# Side-chain changes in a nanobody against a BACON domain protein

The site on this BACON domain-containing protein from Bacteroidota posed a mixed chemical problem. Its strands and loops presented aromatic rings, valines and methionines, which favor burial, alongside serines and acidic side chains, which need water or polar partners. A nanobody had to accommodate both kinds of surface at once.

Target sequence: MKPARLIPLLIIILLASCNNDPNYVLYTNVVIPIDERIVPETGQVGTPVTIHAEASEDNGCWSNINFRFDQKDDREYELWAAADFESTGVCPAVIVSADTTVSFTPTRTGDHVITVWMSSMYYERDTIIVTEAPDAR

Starting nanobody: EVQLVESGGGLVQPGGSLRLSCAASGRTSFIREIGWFRQAPGQEREFVALIYLKDDSTDYSDSAKGRFTISRDNAKNTVYLQMNSLKPEDTGVYFCAAYVLSPGGLLYWGQGTQVTVSS

In silico complex, binder last:
Amino acid sequence: MKPARLIPLLIIILLASCNNDPNYVLYTNVVIPIDERIVPETGQVGTPVTIHAEASEDNGCWSNINFRFDQKDDREYELWAAADFESTGVCPAVIVSADTTVSFTPTRTGDHVITVWMSSMYYERDTIIVTEAPDAR
Amino acid sequence: EVQLVESGGGLVQPGGSLRLSCAASGRTSFIREIGWFRQAPGQEREFVALIYLKDDSTDYSDSAKGRFTISRDNAKNTVYLQMNSLKPEDTGVYFCAAYVLSPGGLLYWGQGTQVTVSS
Repeated sequence: MKPARLIPLLIIILLASCNNDPNYVLYTNVVIPIDERIVPETGQVGTPVTIHAEASEDNGCWSNINFRFDQKDDREYELWAAADFESTGVCPAVIVSADTTVSFTPTRTGDHVITVWMSSMYYERDTIIVTEAPDAR
Repeated sequence: EVQLVESGGGLVQPGGSLRLSCAASGRTSFIREIGWFRQAPGQEREFVALIYLKDDSTDYSDSAKGRFTISRDNAKNTVYLQMNSLKPEDTGVYFCAAYVLSPGGLLYWGQGTQVTVSS
């Protein structure tokens, strides 16, 4: 004799009590502005070039600020930031911020262009002039 | 959803001024950024100006700096572009764009308003 168990029904009831708040939102990987950056004006083949970037948001519903640094072409790079937004309708009035350093080691001379997304719609370009190392003959 | 309607375009002589308006409706409380772009015939859309709704800070293209001012009516869902010292190269269709808080973010575009600067 094996009585029917009501465990599946209890699981369904518990799942039905999930968050039903109509003011709740969760948006991941939202593009956010880069506020500040430091990009060197020059570099040398074989020597790492380091770029500093900072991003912030004006309330505590933001979290997980992260930076993306992608090579788009031989001497072209893209730098942007993203974060997650989670809210029940009230966001703490605090600044949330992060910074990073990213780097690459040039293998060729010439102008290396960093496209920095200052927003979802606006970018600036910084140029790094890369030359041969002094002892590369 | 967000809808954007531009107005205020027209014909003006070089050195003249125009004020463009961008009226937003729909889910306007989730708008993070509002910007202006322009497009001349046969050209790509190019950035003109941007306002960040969190603190009303602004950014401008090199061609717009010193001549154009983007602003917002705090009580309304309207963004303005004041264009002074207009030049023939400012001629084009001016589009309003809004970046809306959503998964991955979404850009919404208006239909555009024509600005013509000629003698």

All structures and binding effects here were computed, and none was measured. Residues are numbered sequentially along each chain, without an antibody numbering scheme, and belong to the nanobody unless marked as the target's. Each trial was made from, and compared with, the reference, meaning the best design up to that point.

Trial 1. I34M, in CDR1, was predicted to leave binding essentially unchanged. Isoleucine only grazed target M121, and the longer, more flexible methionine did the same. Elsewhere, F30 settled against target Y27, and D59 was no longer close to the like charge of target E124, with no net benefit. The starting design remained the reference.

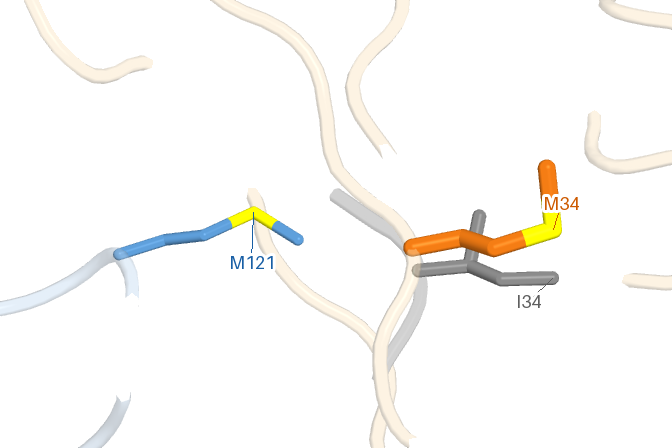
I34M near target M121, with the old side chain in gray, the new one in orange and the target in blue. Dashes in these pictures mark polar contacts in a single prediction; only those that persist from model to model count as bonds in the text.

Trial 2. Y99F, in CDR3, was predicted to weaken binding. Tyrosine had rested against target V30 and S120 and hydrogen-bonded to the backbone of target V31. Phenylalanine, which lacks the hydroxyl, kept the packing but lost that bond. Hydrogen bonds from E33 and Y52 to the backbone of target S120 and M118, respectively, also disappeared, so the cost may have been shared among several positions. Y99 stayed.

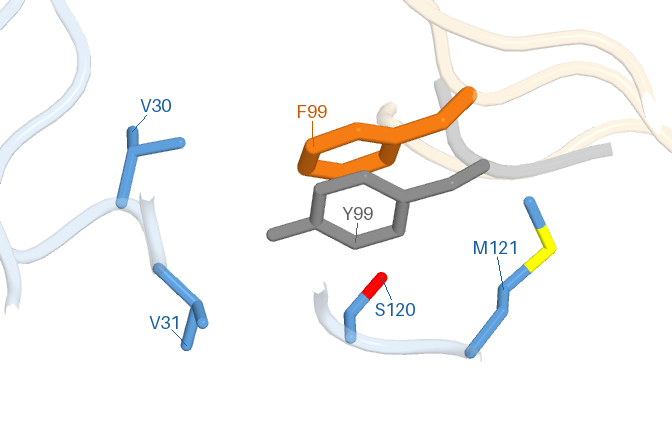
Y99F with target V30, V31, S120 and M121.

Trial 3. With S102N, in CDR3, the nanobody was expected to be a much weaker binder. Serine had only brushed target Y27, and the variant could not be placed reliably on the target. So slight a contact did not explain the loss, although a larger side chain might have disturbed the loop between L101 and P103, both of which lay against target Y27. The change was discarded.

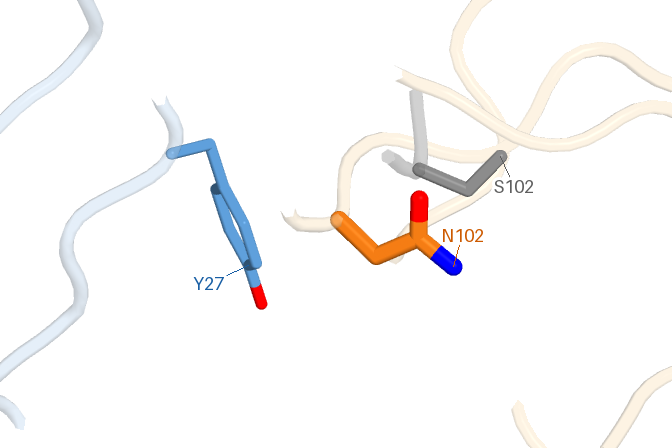
S102N beside target Y27.

Trial 4. Y52R, in CDR2, was predicted to strengthen binding. Tyrosine had hydrogen-bonded to the backbone of target M118 and leaned on target S119. Arginine kept the bond and gave up the packing. L50 gained contact with target Y122, while E33 lost a hydrogen bond to target S119. A flexible, positive donor may have suited this acidic target better, though no salt bridge from R52 appeared. This design became the reference.

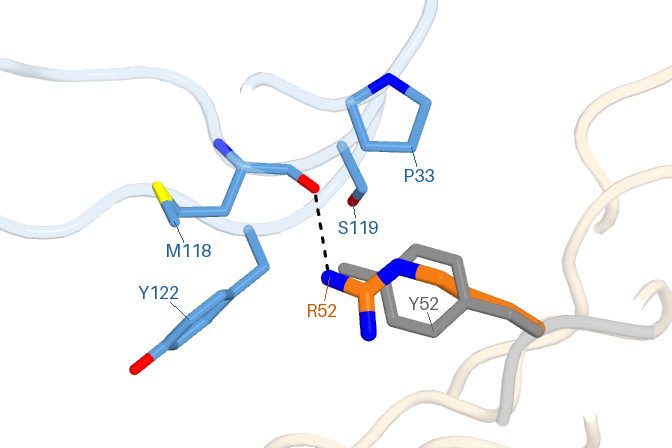
Y52R with target P33, M118, S119 and Y122.

Trial 5. Y99F, now made alongside R52, had no clear effect on predicted binding. The ring still lay against target V30, V31 and S120, and again the bond to the target V31 backbone was lost. This time L50 gained contact with target S119 and K54 formed a salt bridge with target D35, which may have offset the loss. The reference kept its tyrosine.

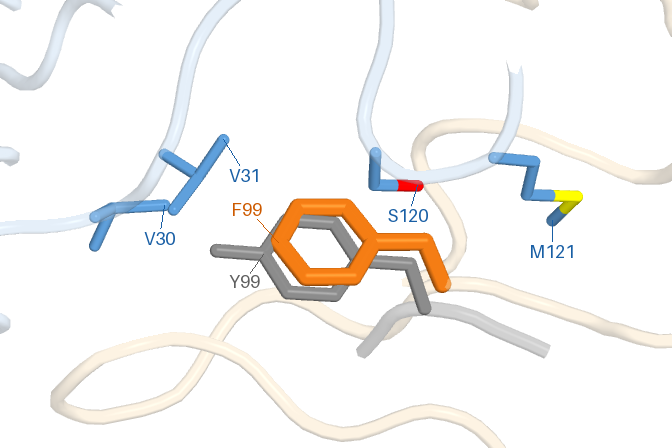
Y99F in the R52 design, with target V30, V31, S120 and M121.

Trial 6. The CDR3 change L107I gave what was expected to be a stronger binder. Both isomers packed against target M121, and the new contacts arose elsewhere: R32 formed a salt bridge with target D58, E33 regained its hydrogen bond to target S119, and R52 reached target P33. Isoleucine branches closer to the backbone and may have adjusted how the nanobody sat. The design carrying Y52R+L107I became the reference.

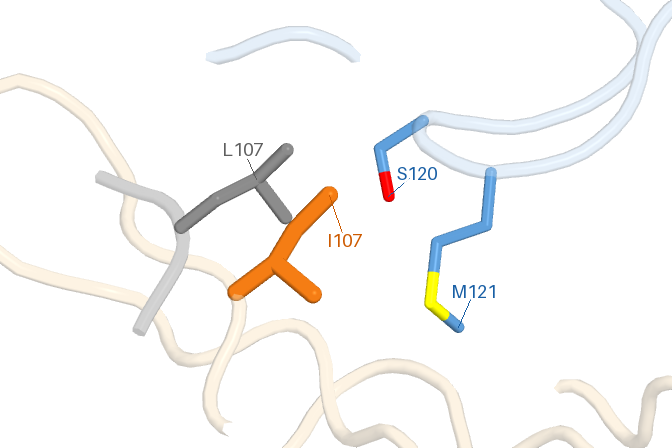
L107I beside target S120 and M121.

Trial 7. K54Y, in CDR2, was predicted to weaken binding greatly. In this reference, lysine formed a salt bridge with target D35, hydrogen-bonded to the target S56 backbone and lay against target D58. Tyrosine did none of this and barely reached target P33. R32 also lost target D58 and R52 lost target P33, despite a new backbone hydrogen bond between G104 and target T28. A neutral ring was probably a poor match for this acidic patch, and K54 stayed.

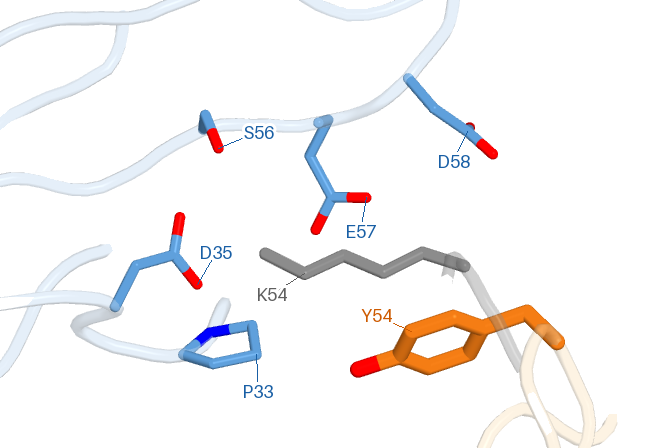
K54Y with target P33, D35, S56, E57 and D58.

Trial 8. A large drop in predicted binding followed L101N, in CDR3. Leucine had nestled among target Y27, V30, W62 and F85, and with asparagine no dependable binding arrangement emerged. The two side chains are similar in size, so the likely problem was polarity: an amide buried among such nonpolar groups gives up water and gets little in return. The change was dropped.

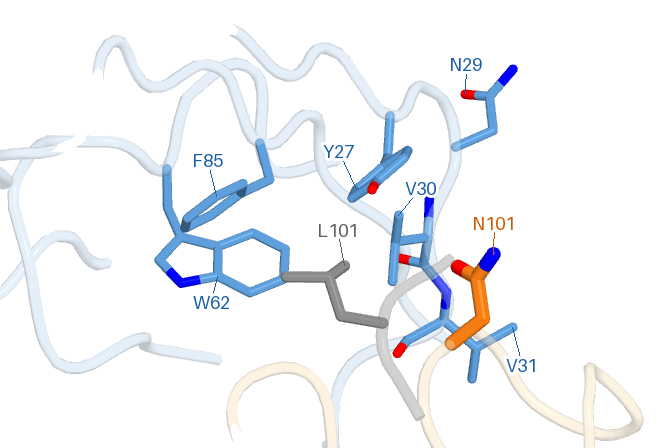
L101N laid onto the earlier design's pose, with target Y27, N29, V30, V31, W62 and F85.

Trial 9. D56T, in CDR2, left predicted binding about where it was. Neither aspartate nor threonine made lasting contact with the target. One negative charge was removed, but the neighboring D55 came close to the like charge of target D35. The position appeared to contribute little directly, and the reference was unchanged.

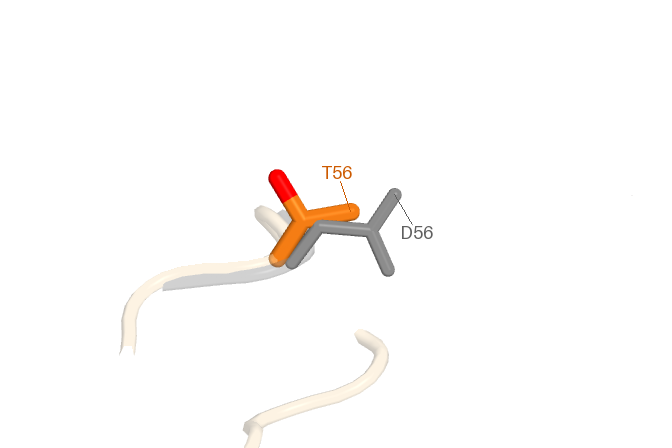
D56T, with no target residue close enough to be drawn.

Trial 10. Y99F, made this time on the Y52R+L107I reference, was expected to yield a weaker binder. Phenylalanine lost the backbone hydrogen bond to target V31 and also the packing against target V30 and V31, keeping only target S120. The hydroxyl may have helped hold the ring in place, although trial 5 showed that its value depended on the surrounding design. Y99 was retained.

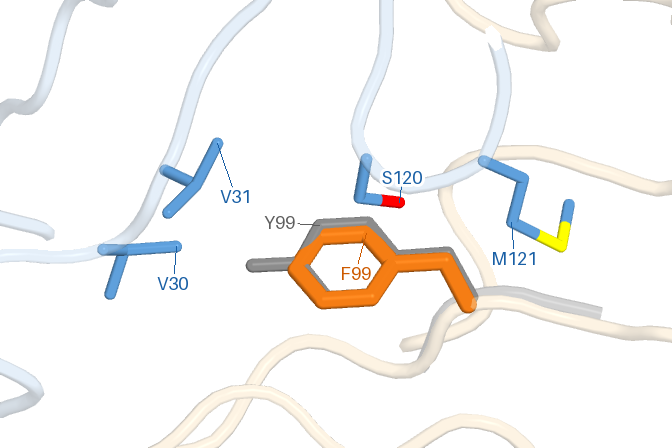
Y99F in the R52 and I107 design, with target V30, V31, S120 and M121.

Trial 11. D55S, in CDR2, was predicted to weaken binding. Neither residue touched the target consistently, yet the salt bridges from K54 to target D35 and from R32 to target D58 vanished, as did the contact of R52 with target P33. Aspartate may have supported the loop shape that positioned its neighbors. Removing a negative charge near an acidic target was thus no automatic gain, and D55 stayed.

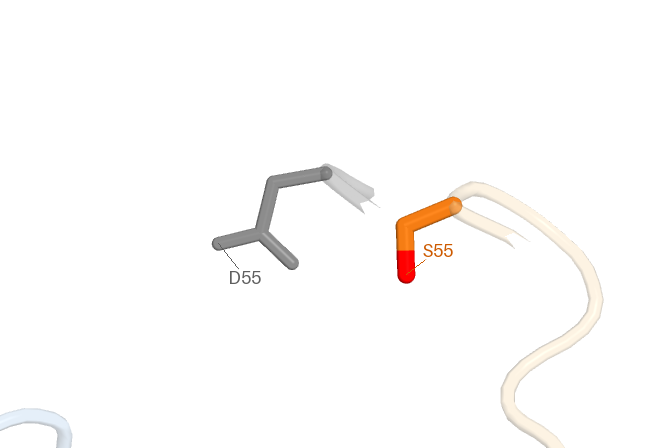
D55S, with no target residue near enough to be shown.

Trial 12. With D59L, in CDR2, the nanobody was expected to bind about as well as the reference. Aspartate had packed against target Y122 while sitting near the negative charge of target E124. Leucine removed that pairing and touched target M118 instead. E33 gained packing with target S120, and Y99 exchanged target V31 for target M121. These gains and losses apparently balanced, and the change was not kept.

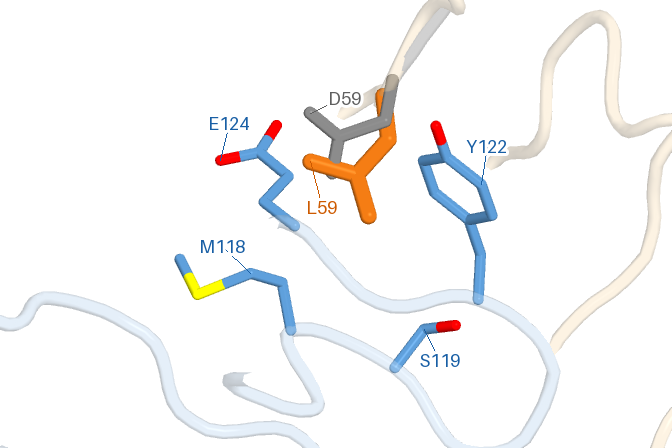
D59L with target M118, S119, Y122 and E124.

Trial 13. L101V, in CDR3, made no appreciable difference to predicted binding. Valine, though one carbon smaller, still reached target Y27, V30, W62 and F85. Set beside the asparagine result, this suggested that nonpolar character mattered more here than exact size. The reference kept its leucine.

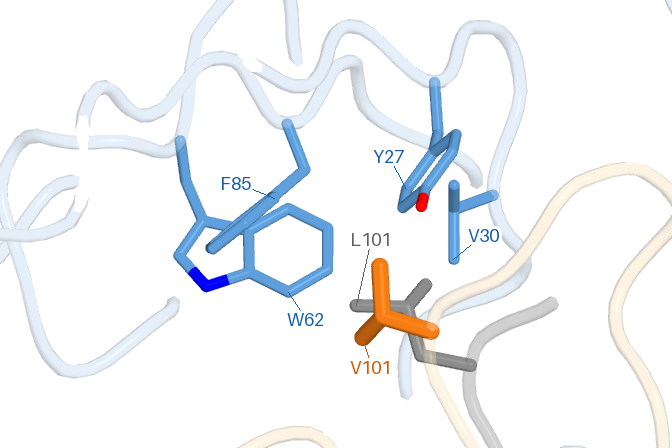
L101V among target Y27, V30, W62 and F85.

Trial 14. Y99Q, in CDR3, produced what was expected to be a weaker binder. Glutamine touched target M121 but lost tyrosine's contacts with target V30, V31 and S120. R32 took up a hydrogen bond to the target V31 backbone and lost its salt bridge with target D58, while E33 lost its packing on target S119 and its bond to the target S120 backbone. A flexible amide apparently could not replace a ring bearing a hydroxyl, and the change was set aside.

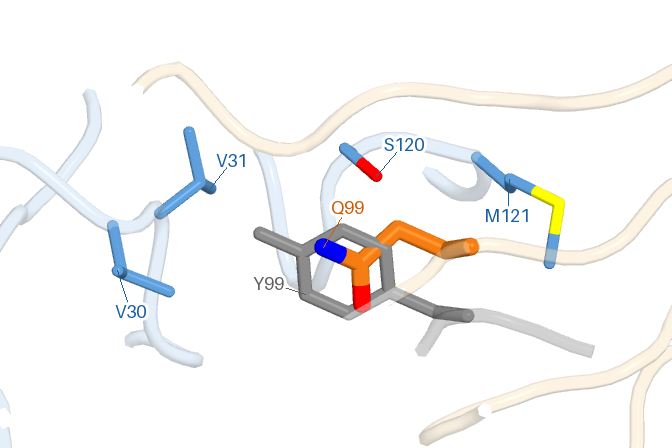
Y99Q with target V30, V31, S120 and M121.

Trial 15. Predicted binding weakened sharply with R32V, in CDR1. Arginine had formed salt bridges with target E57 and D58 and lain against target W62. Valine, short and uncharged, made no sustained contact. K54 picked up target E57 and E33 touched target M121, but this did not compensate. Both the reach and the charge of arginine probably mattered, and R32 stayed.

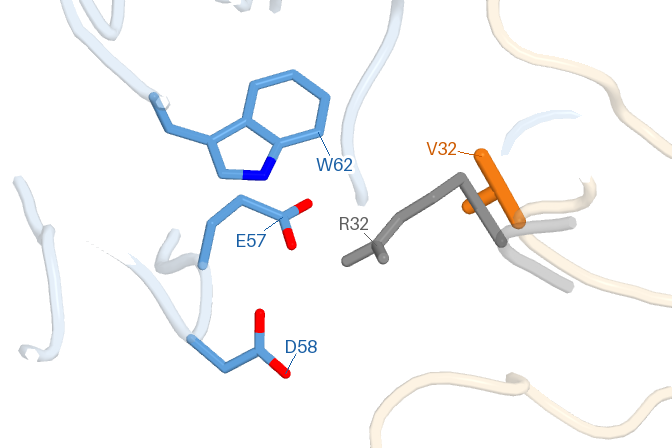
R32V with target E57, D58 and W62.

Trial 16. L101K, in CDR3, was expected to make a far weaker binder. Lysine kept contact with target Y27 and F85 but lost target V30 and W62. The salt bridges from R32 to target D58 and from K54 to target D35 also went, along with R52's contact with target P33. Like asparagine, lysine probably paid for bringing a polar group into a hydrophobic cluster. It was not carried forward.

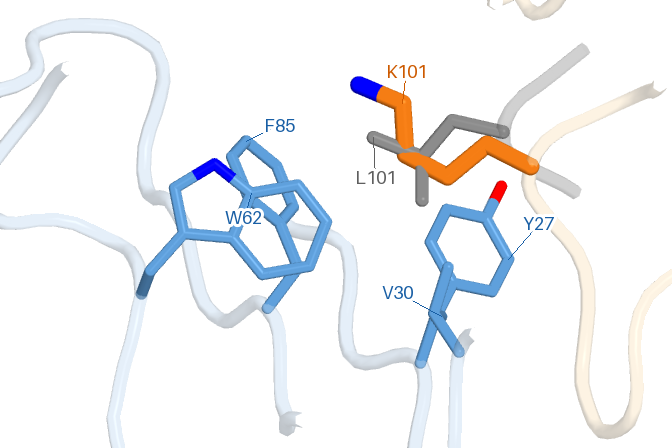
L101K among target Y27, V30, W62 and F85.

Trial 17. A97S, at the base of CDR3, was predicted to be roughly neutral for binding. In this reference, alanine only skimmed target M121, and serine did likewise. The added hydroxyl found no partner on the target and carried no evident cost. The reference stood.

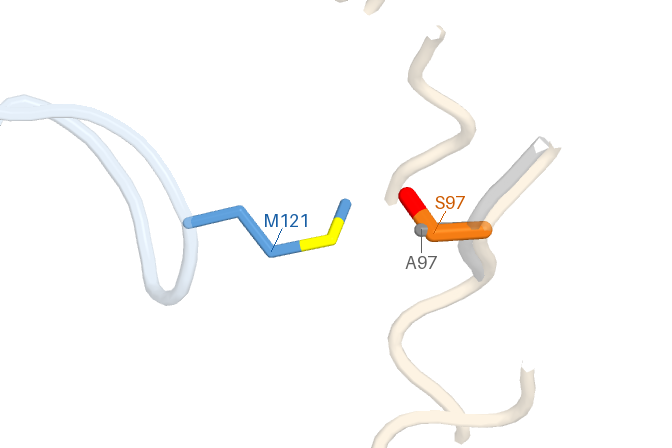
A97S near target M121.

Trial 18. K54R, in CDR2, was predicted to weaken binding. Arginine kept the hydrogen bond to the target S56 backbone and the contact with target D58, but its salt bridge went to target E57 instead of D35. R32 lost target D58, and R52 lost target P33. The predicted penalty was smaller than with tyrosine, suggesting that positive charge helped but that lysine's shape fitted this network better. K54 stayed.

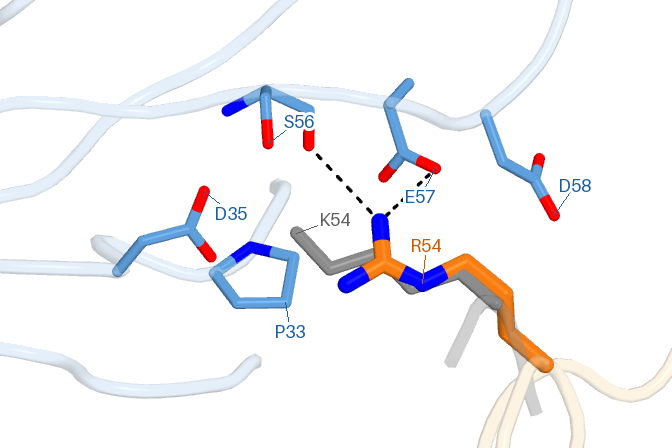
K54R with target P33, D35, S56, E57 and D58.

The best design overall carried Y52R+L107I. It was expected to be a stronger binder than the starting nanobody, and its interface was modelled with confidence.

Final nanobody: EVQLVESGGGLVQPGGSLRLSCAASGRTSFIREIGWFRQAPGQEREFVALIRLKDDSTDYSDSAKGRFTISRDNAKNTVYLQMNSLKPEDTGVYFCAAYVLSPGGLIYWGQGTQVTVSS

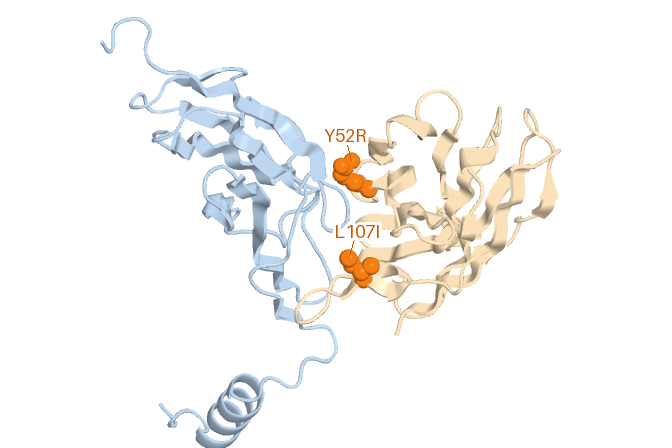
The whole final complex, with the target in pale blue, the nanobody in pale orange and the side chains that differ from the start as orange spheres.

For this target, the predictions favored a nonpolar anchor supported by well-placed positive charges. Position 101 called for an aliphatic side chain, leucine or valine, against target Y27, V30, W62 and F85. The acidic patch was best met by arginine at 32, pairing with target E57 and D58, and lysine at 54, pairing with target D35. Tyrosine was the most dependable choice at 99, where it combined packing with a hydrogen bond to the target V31 backbone.

Along the target loop from M118 to Y122, the predictions preferred arginine to tyrosine at 52 and isoleucine to leucine at 107. E33 hydrogen-bonded to target S119 and S120, framework F37 and F47 covered target M121 and Y122, and R27, F30 and P103 met target Y27, though none of these nanobody positions was varied.

Positions 34, 56, 59 and 97 tolerated the changes tried without predicted gain. The predictions argued against polar or charged groups at 101, giving up R32, and replacing K54 even with another positive residue. They also favored leaving D55 and S102 alone, since both appeared to matter despite making little or no contact with the target.